The target is an SRPBCC family protein from Actinomycetota.

Target sequence: MSEWTVSVTRDIAADSSAIYDLIADITRMGEWSPENTACAWKDGFDNPVVGAEWVGENVNGEFEWQTEGRITEAERGQVFAFDAKVGDFVFSKWRYEFEPIDGGTRVTEHTLDLRPEKVKAMGLKMSGIEDRDARNRETMEATLAALALAAER

Starting minibinder: MLERMRSIIRELPKMSPDDASIVIGMLMFIFDHMKEENGSYTPEQREVLRELRRVRREVEERKRQ

Backbone model:
């Protein structure tokens, strides 16, 4: 049984390092994600290394909120992972895995929701999203589709 | 957004102190961002923040017990 809450996979006709470089530049996240519309590195960071942190802007219709990110794994062309957090509380973990295949790369995106149930209920009030897992699946699929379009040029 | 925050703040006393503390941290982060973007709070933002701080103090007291 997978420990991940949601996982999506897409085969992309591009080199794994090229795809990695697109997603690891978190300042371009708004080009891929329908919900996470902008990210900016925190002071003292300017590249995707383990421990680097950013602030992300999130949108759902009229709902807006901010989160923090921190890189936990950064193996170019193989793995890119980060914590989504606020302060010391990590509310979800995210991981991109890159597997070489004939003609391209199989990219898998995972998320793990760490929020207690009552915190999830408050998240609904803040974001307007009733089914966080279903929304994550949609936005994760959209992100991989956008990466494919950009990388398969 | 402020009305949604007010709704959340009303629920905080009904939550366990640990869960409430997580939600309070999330709301405080949003307020910090608002101040950083705008330099100050609007009167309405100040009112909501005051209430949030009051509830935070109550939650922290409950955690110590």

Every structure and binding outcome here is predicted, not measured.

## Step 1: Positions 22 and 30

We begin by mutating the binder's isoleucine 22 to tyrosine and isoleucine 30 to threonine. This variant is predicted to perform worse than the starting design, which remains the running best. Both positions sit in helix 2, where Ile22 nestles against the target's Phe89, Pro116 and Val119, and Ile30 against its Trp65. The variant cannot be placed reliably, so we cannot tell which mutation hurts.

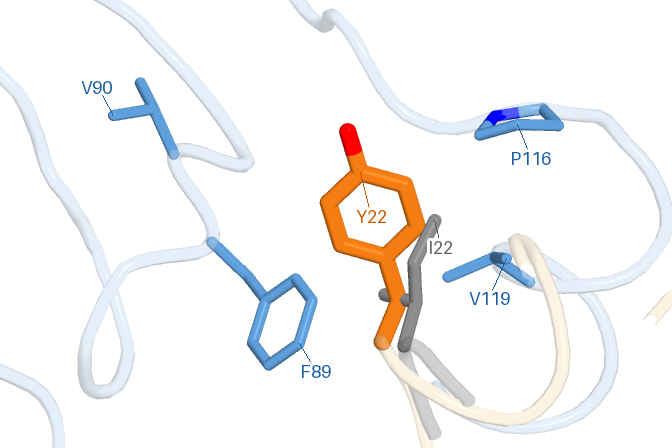
Isoleucine 22 to tyrosine, with the old side chain gray, the new one orange, and target Phe89, Val90, Pro116 and Val119 blue. Here and below, any dashes link polar atoms that lie close in one sampled model; the text follows the consensus of the predictions, so the two can differ.

## Step 2: Position 30

Isoleucine 30 to histidine is expected to improve binding. Isoleucine meets only the target's Trp65, while histidine also reaches its Gln66 and Met126. A flat, polar ring plausibly suits this partly polar patch. We carry His30 forward.

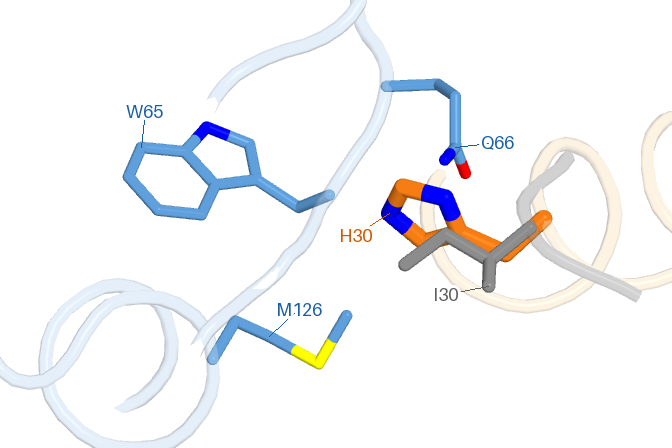
Isoleucine 30 to histidine, beside target Trp65, Gln66 and Met126.

## Step 3: Positions 4 and 25

Next come arginine 4 to leucine and glycine 25 to isoleucine. Predicted affinity is lower than the running best's. In helix 1, leucine rests on target Phe63 as arginine does. In helix 2, glycine grazes target Val86, and isoleucine merely brushes it and Phe89. Elsewhere, binder His33 loses its hydrogen bond to target Glu57, which may contribute.

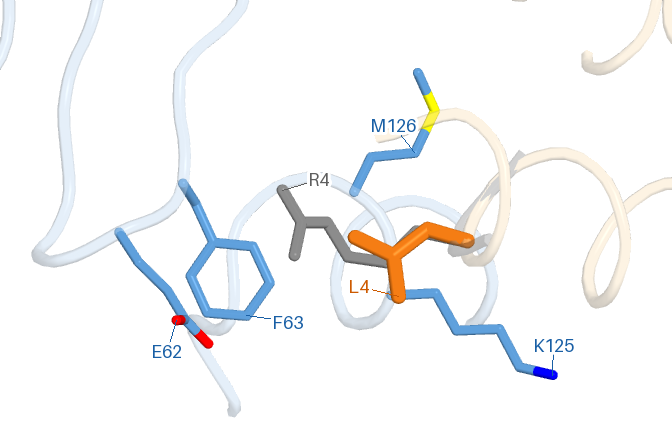
Arginine 4 to leucine, near target Glu62, Phe63, Lys125 and Met126.

## Step 4: Positions 11 and 22

With glutamate 11 to methionine and isoleucine 22 to valine, the modelled interface binds far worse. In the running best, Glu11 in helix 1 lies against target Met122, and Ile22 against target Phe89, Pro116 and Val119. The variant has no trustworthy placement, and either mutation could be responsible.

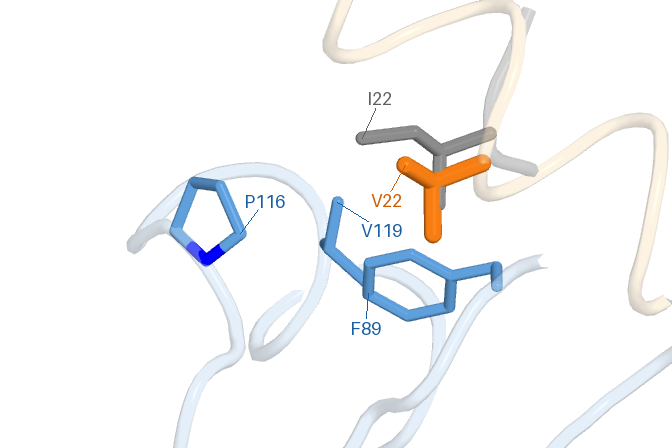
Isoleucine 22 to valine, with target Phe89, Pro116 and Val119.

## Step 5: Positions 1 and 26

Now take methionine 1 to glutamine and methionine 26 to phenylalanine. The variant is predicted to outperform the running best. At the binder's tip, Gln1 trades contact with target Met126 for a hydrogen bond to the backbone of target Glu64. In helix 2, Phe26 keeps the target's Phe91, leaves its Val119, and reaches its Val86 and Met126, hydrophobic company that should suit an aromatic ring. We cannot divide the credit, and both mutations go forward.

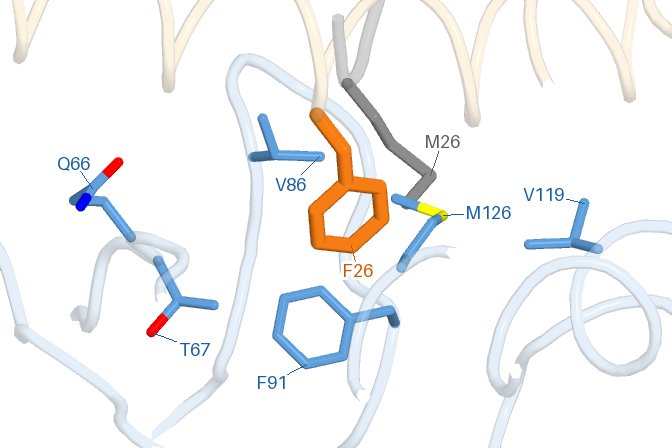
Methionine 26 to phenylalanine, among target residues including Val86, Phe91, Val119 and Met126.

## Step 6: Positions 1 and 30

Glutamine 1 to methionine, with histidine 30 to isoleucine, is expected to weaken binding greatly. In the running best, Gln1 hydrogen-bonds to the backbone of target Glu64, and His30 to target Gln66. Neither replacement side chain can do that, and no dependable complex emerges. Notice that both are starting residues, so their value may depend on what occupies position 26.

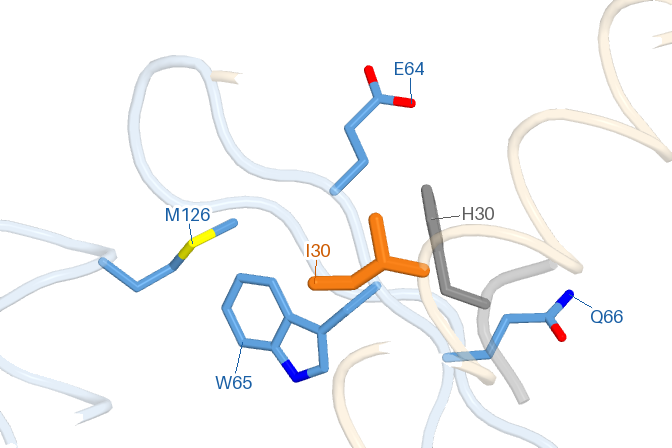
Histidine 30 to isoleucine, near target Glu64, Trp65, Gln66 and Met126.

## Step 7: Position 15

For methionine 15 to phenylalanine, predicted affinity is about the same as the running best's. From the loop after helix 1, either side chain touches target Lys118 and Met122. Binder Glu11 and Val23 lose contact with that methionine, so the ring may simply rearrange the packing. Met15 stays.

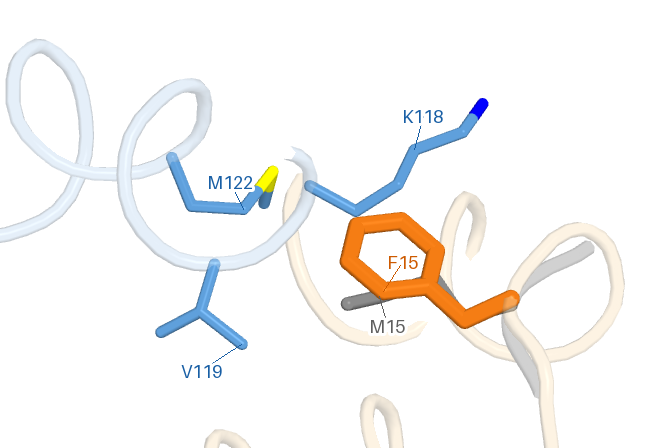
Methionine 15 to phenylalanine, beside target Lys118, Val119 and Met122.

## Step 8: Positions 15 and 22

With methionine 15 to glutamine and isoleucine 22 to phenylalanine, the computed interface binds far worse. Glutamine puts a polar group where Met15 meets target Lys118 and Met122, and phenylalanine may fit poorly in Ile22's place by target Phe89, Pro116 and Val119. Without a credible bound structure, both explanations remain guesses.

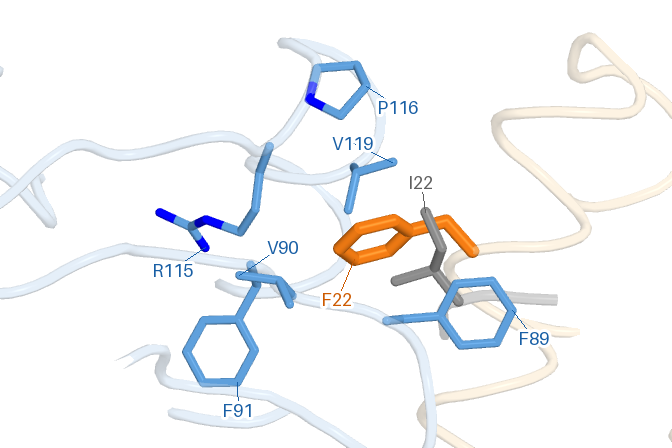
Isoleucine 22 to phenylalanine, among target residues including Phe89, Phe91, Pro116 and Val119.

## Step 9: Position 29

The phenylalanine 29 to proline variant is predicted to perform worse than the running best. Phe29 spreads over the target's strands at Val55, Gln66, Thr67, Glu68 and Val86, and proline retains only Gln66. Binder His30 and His33 also lose their hydrogen bonds to target Gln66 and Glu57, perhaps because proline distorts helix 2.

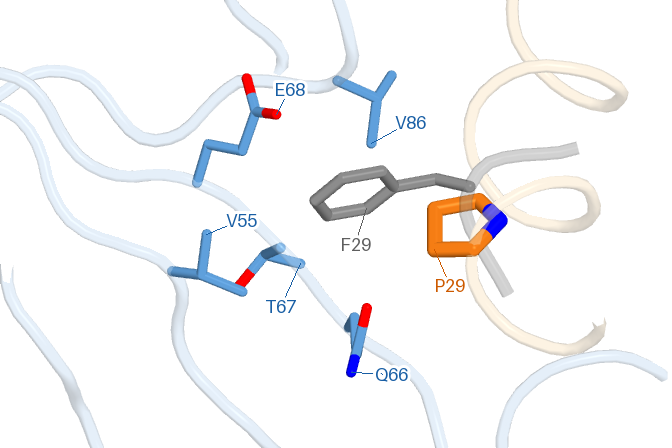
Phenylalanine 29 to proline, with target Val55, Gln66, Thr67, Glu68 and Val86.

## Step 10: Position 51

Glutamate 51 to leucine is expected to leave binding about as it is. This position lies in helix 3, where neither side chain makes lasting contact with the target. Glu51 stays.

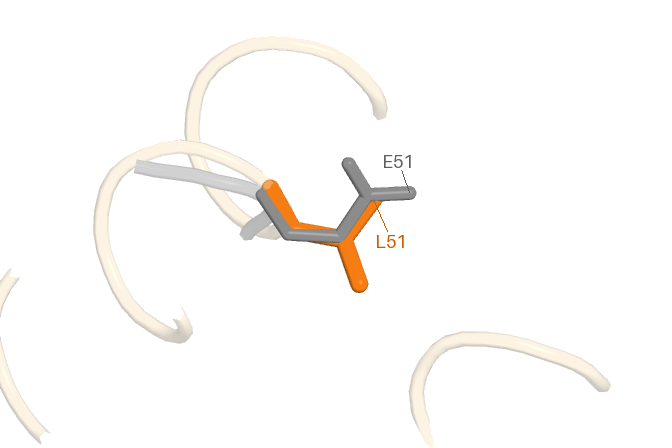
Glutamate 51 to leucine, with no target residue near enough to draw.

## Step 11: Positions 28 and 29

Next are methionine 28 to phenylalanine and phenylalanine 29 to leucine, both in helix 2. Predicted affinity is higher than the running best's. Position 28 has no consistent target contact before or after. Leu29 keeps the target's Gln66, Thr67 and Glu68 but releases its Val55 and Val86, while binder His30 gains packing against Gln66. The helix may seat better, though the contacts do not clearly explain the gain or assign it to either mutation. Both go forward.

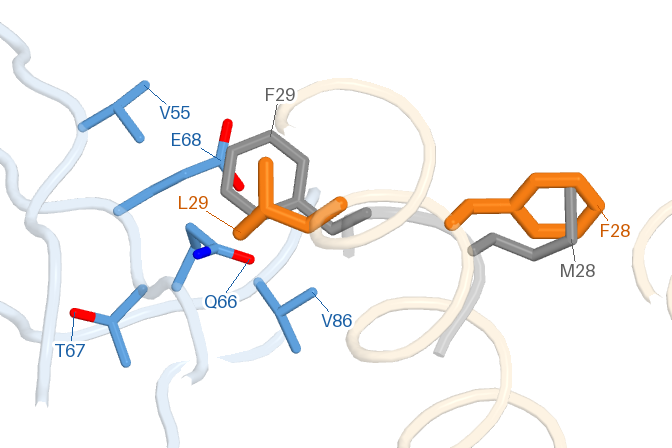
Phenylalanine 29 to leucine and methionine 28 to phenylalanine, with target Val55, Gln66, Thr67, Glu68 and Val86.

## Step 12: Position 33

With histidine 33 to tyrosine, the modelled interface binds much the same. From helix 2, both rings lean on target Gln66, but tyrosine replaces the hydrogen bond to target Glu57 with simple packing, which perhaps compensates. His33 stays.

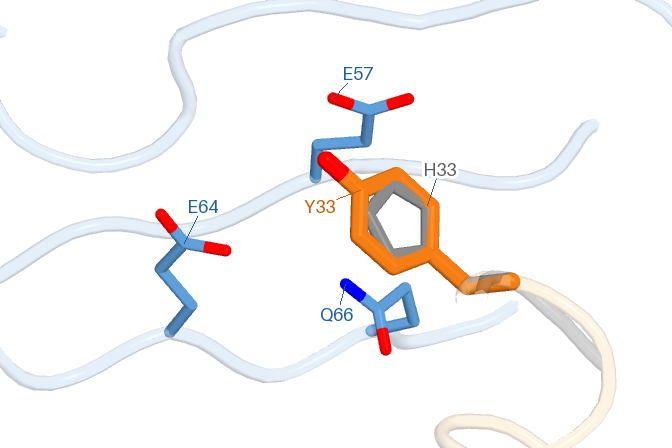
Histidine 33 to tyrosine, beside target Glu57, Glu64 and Gln66.

## Step 13: Positions 15 and 30

The variant combining methionine 15 to glutamine and histidine 30 to asparagine is predicted to perform far worse than the running best. Gln15 loses target Met122 and only skims Lys118. Asn30 hydrogen-bonds to the backbone of target Gln66, but lacks histidine's packing against that residue and Glu64. Among other shifts, binder Arg4 loses its hydrogen bond to the backbone of target Glu62, and binder Asp19 moves from target Pro116 and Val119 to Lys118. Poorer packing at either mutated site could be the cause.

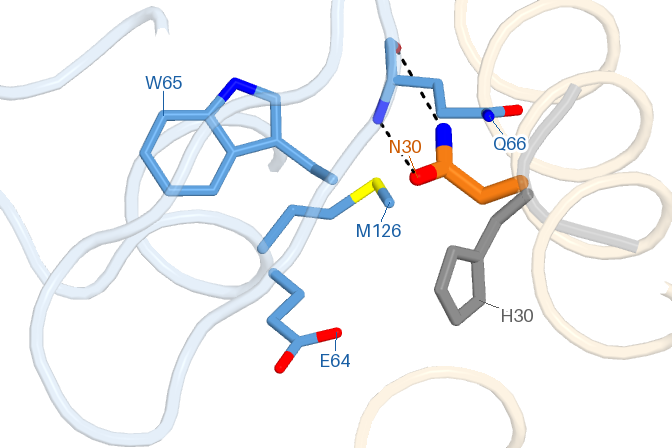
Histidine 30 to asparagine, near target Glu64, Trp65, Gln66 and Met126.

## Step 14: Positions 10 and 29

Arginine 10 to alanine, with leucine 29 to arginine, is expected to weaken binding. Position 10, in helix 1, has no persistent target contact either way. Arg29 keeps the target's Gln66 and Glu68 and swaps its Thr67 for Val55. Binder Arg4 gains a salt bridge to target Glu62, but binder His30 loses its packing against Gln66. That hints at position 29 without isolating it.

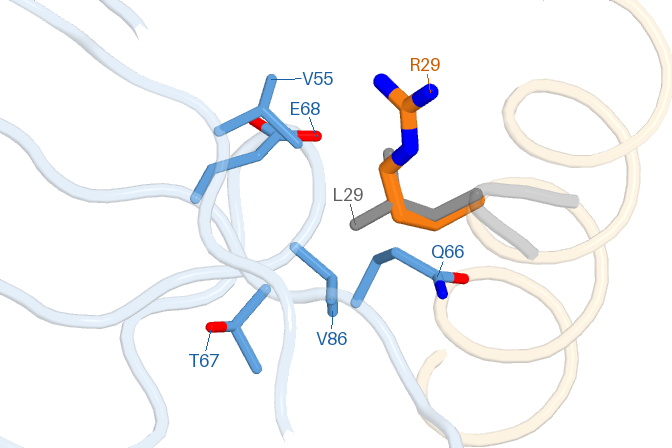
Leucine 29 to arginine, with target Val55, Gln66, Thr67, Glu68 and Val86.

## Step 15: Position 29

For leucine 29 to lysine, predicted affinity is lower than the running best's. Lysine exchanges target Thr67 for Val86 and even forms a salt bridge with target Glu68. However, binder His30 gives up its hydrogen bond to target Gln66 while engaging target Trp65 and Met126. Binder Arg4 loses its hydrogen bond to target Glu62, and binder Met15 leaves target Met122. The new charge pair apparently cannot repay those losses.

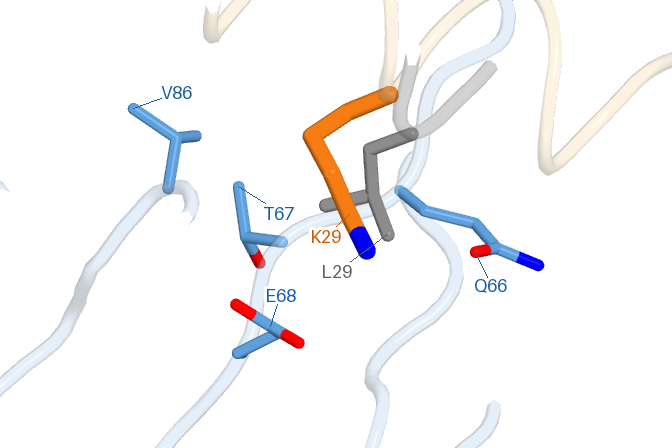
Leucine 29 to lysine, beside target Gln66, Thr67, Glu68 and Val86.

## Step 16: Position 11

With glutamate 11 to isoleucine, the computed interface binds far worse. Glu11 rests against target Met122, so you might expect a hydrophobic replacement to suit, yet the variant finds no convincing position on the target. The contacts do not explain why.

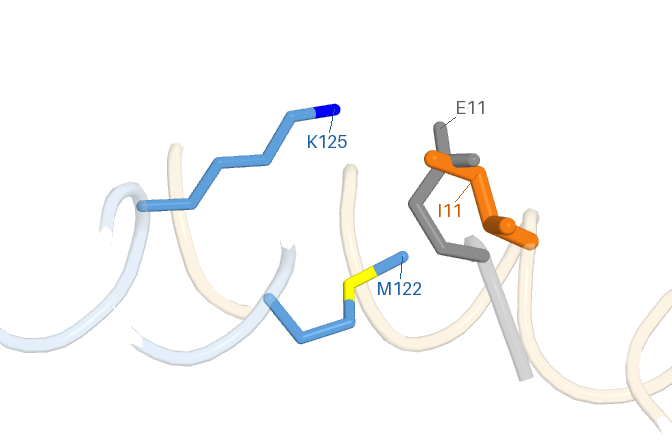
Glutamate 11 to isoleucine, near target Met122 and Lys125.

## What this target wants

The overall best is the design from step 11, predicted to bind far better than the start, with a confidently modelled interface. It carries Gln1, Phe26, Phe28, Leu29 and His30.

Final minibinder: QLERMRSIIRELPKMSPDDASIVIGFLFLHFDHMKEENGSYTPEQREVLRELRRVRREVEERKRQ

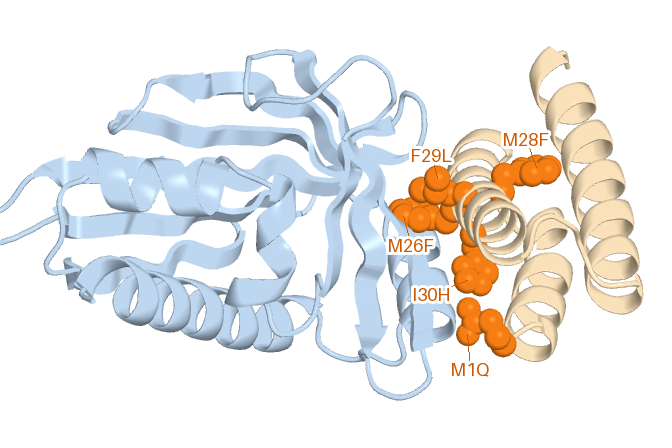
The final complex, with the target pale blue, the binder pale orange, and side chains that differ from the start as orange spheres.

The predictions favor an interface centred on the binder's helix 2. Its hydrophobic stretch sets Ile22 against target Phe89, Pro116 and Val119, Val23 against target Val119 and Met122, and an aromatic ring at 26 against target Val86, Phe91 and Met126. Around target Gln66, they favor leucine at 29, a histidine at 30 that both packs and hydrogen-bonds, and histidine or tyrosine at 33. Beside target Met122, they favor glutamate at 11 and methionine or phenylalanine at 15. Polar side chains at binder positions 1 and 4 add hydrogen bonds to the target's backbone.

They disfavor proline or a positive charge at 29, and isoleucine at 11. Replacing Ile22 or putting glutamine at 15 also looks risky, although those mutations only ever appear alongside others.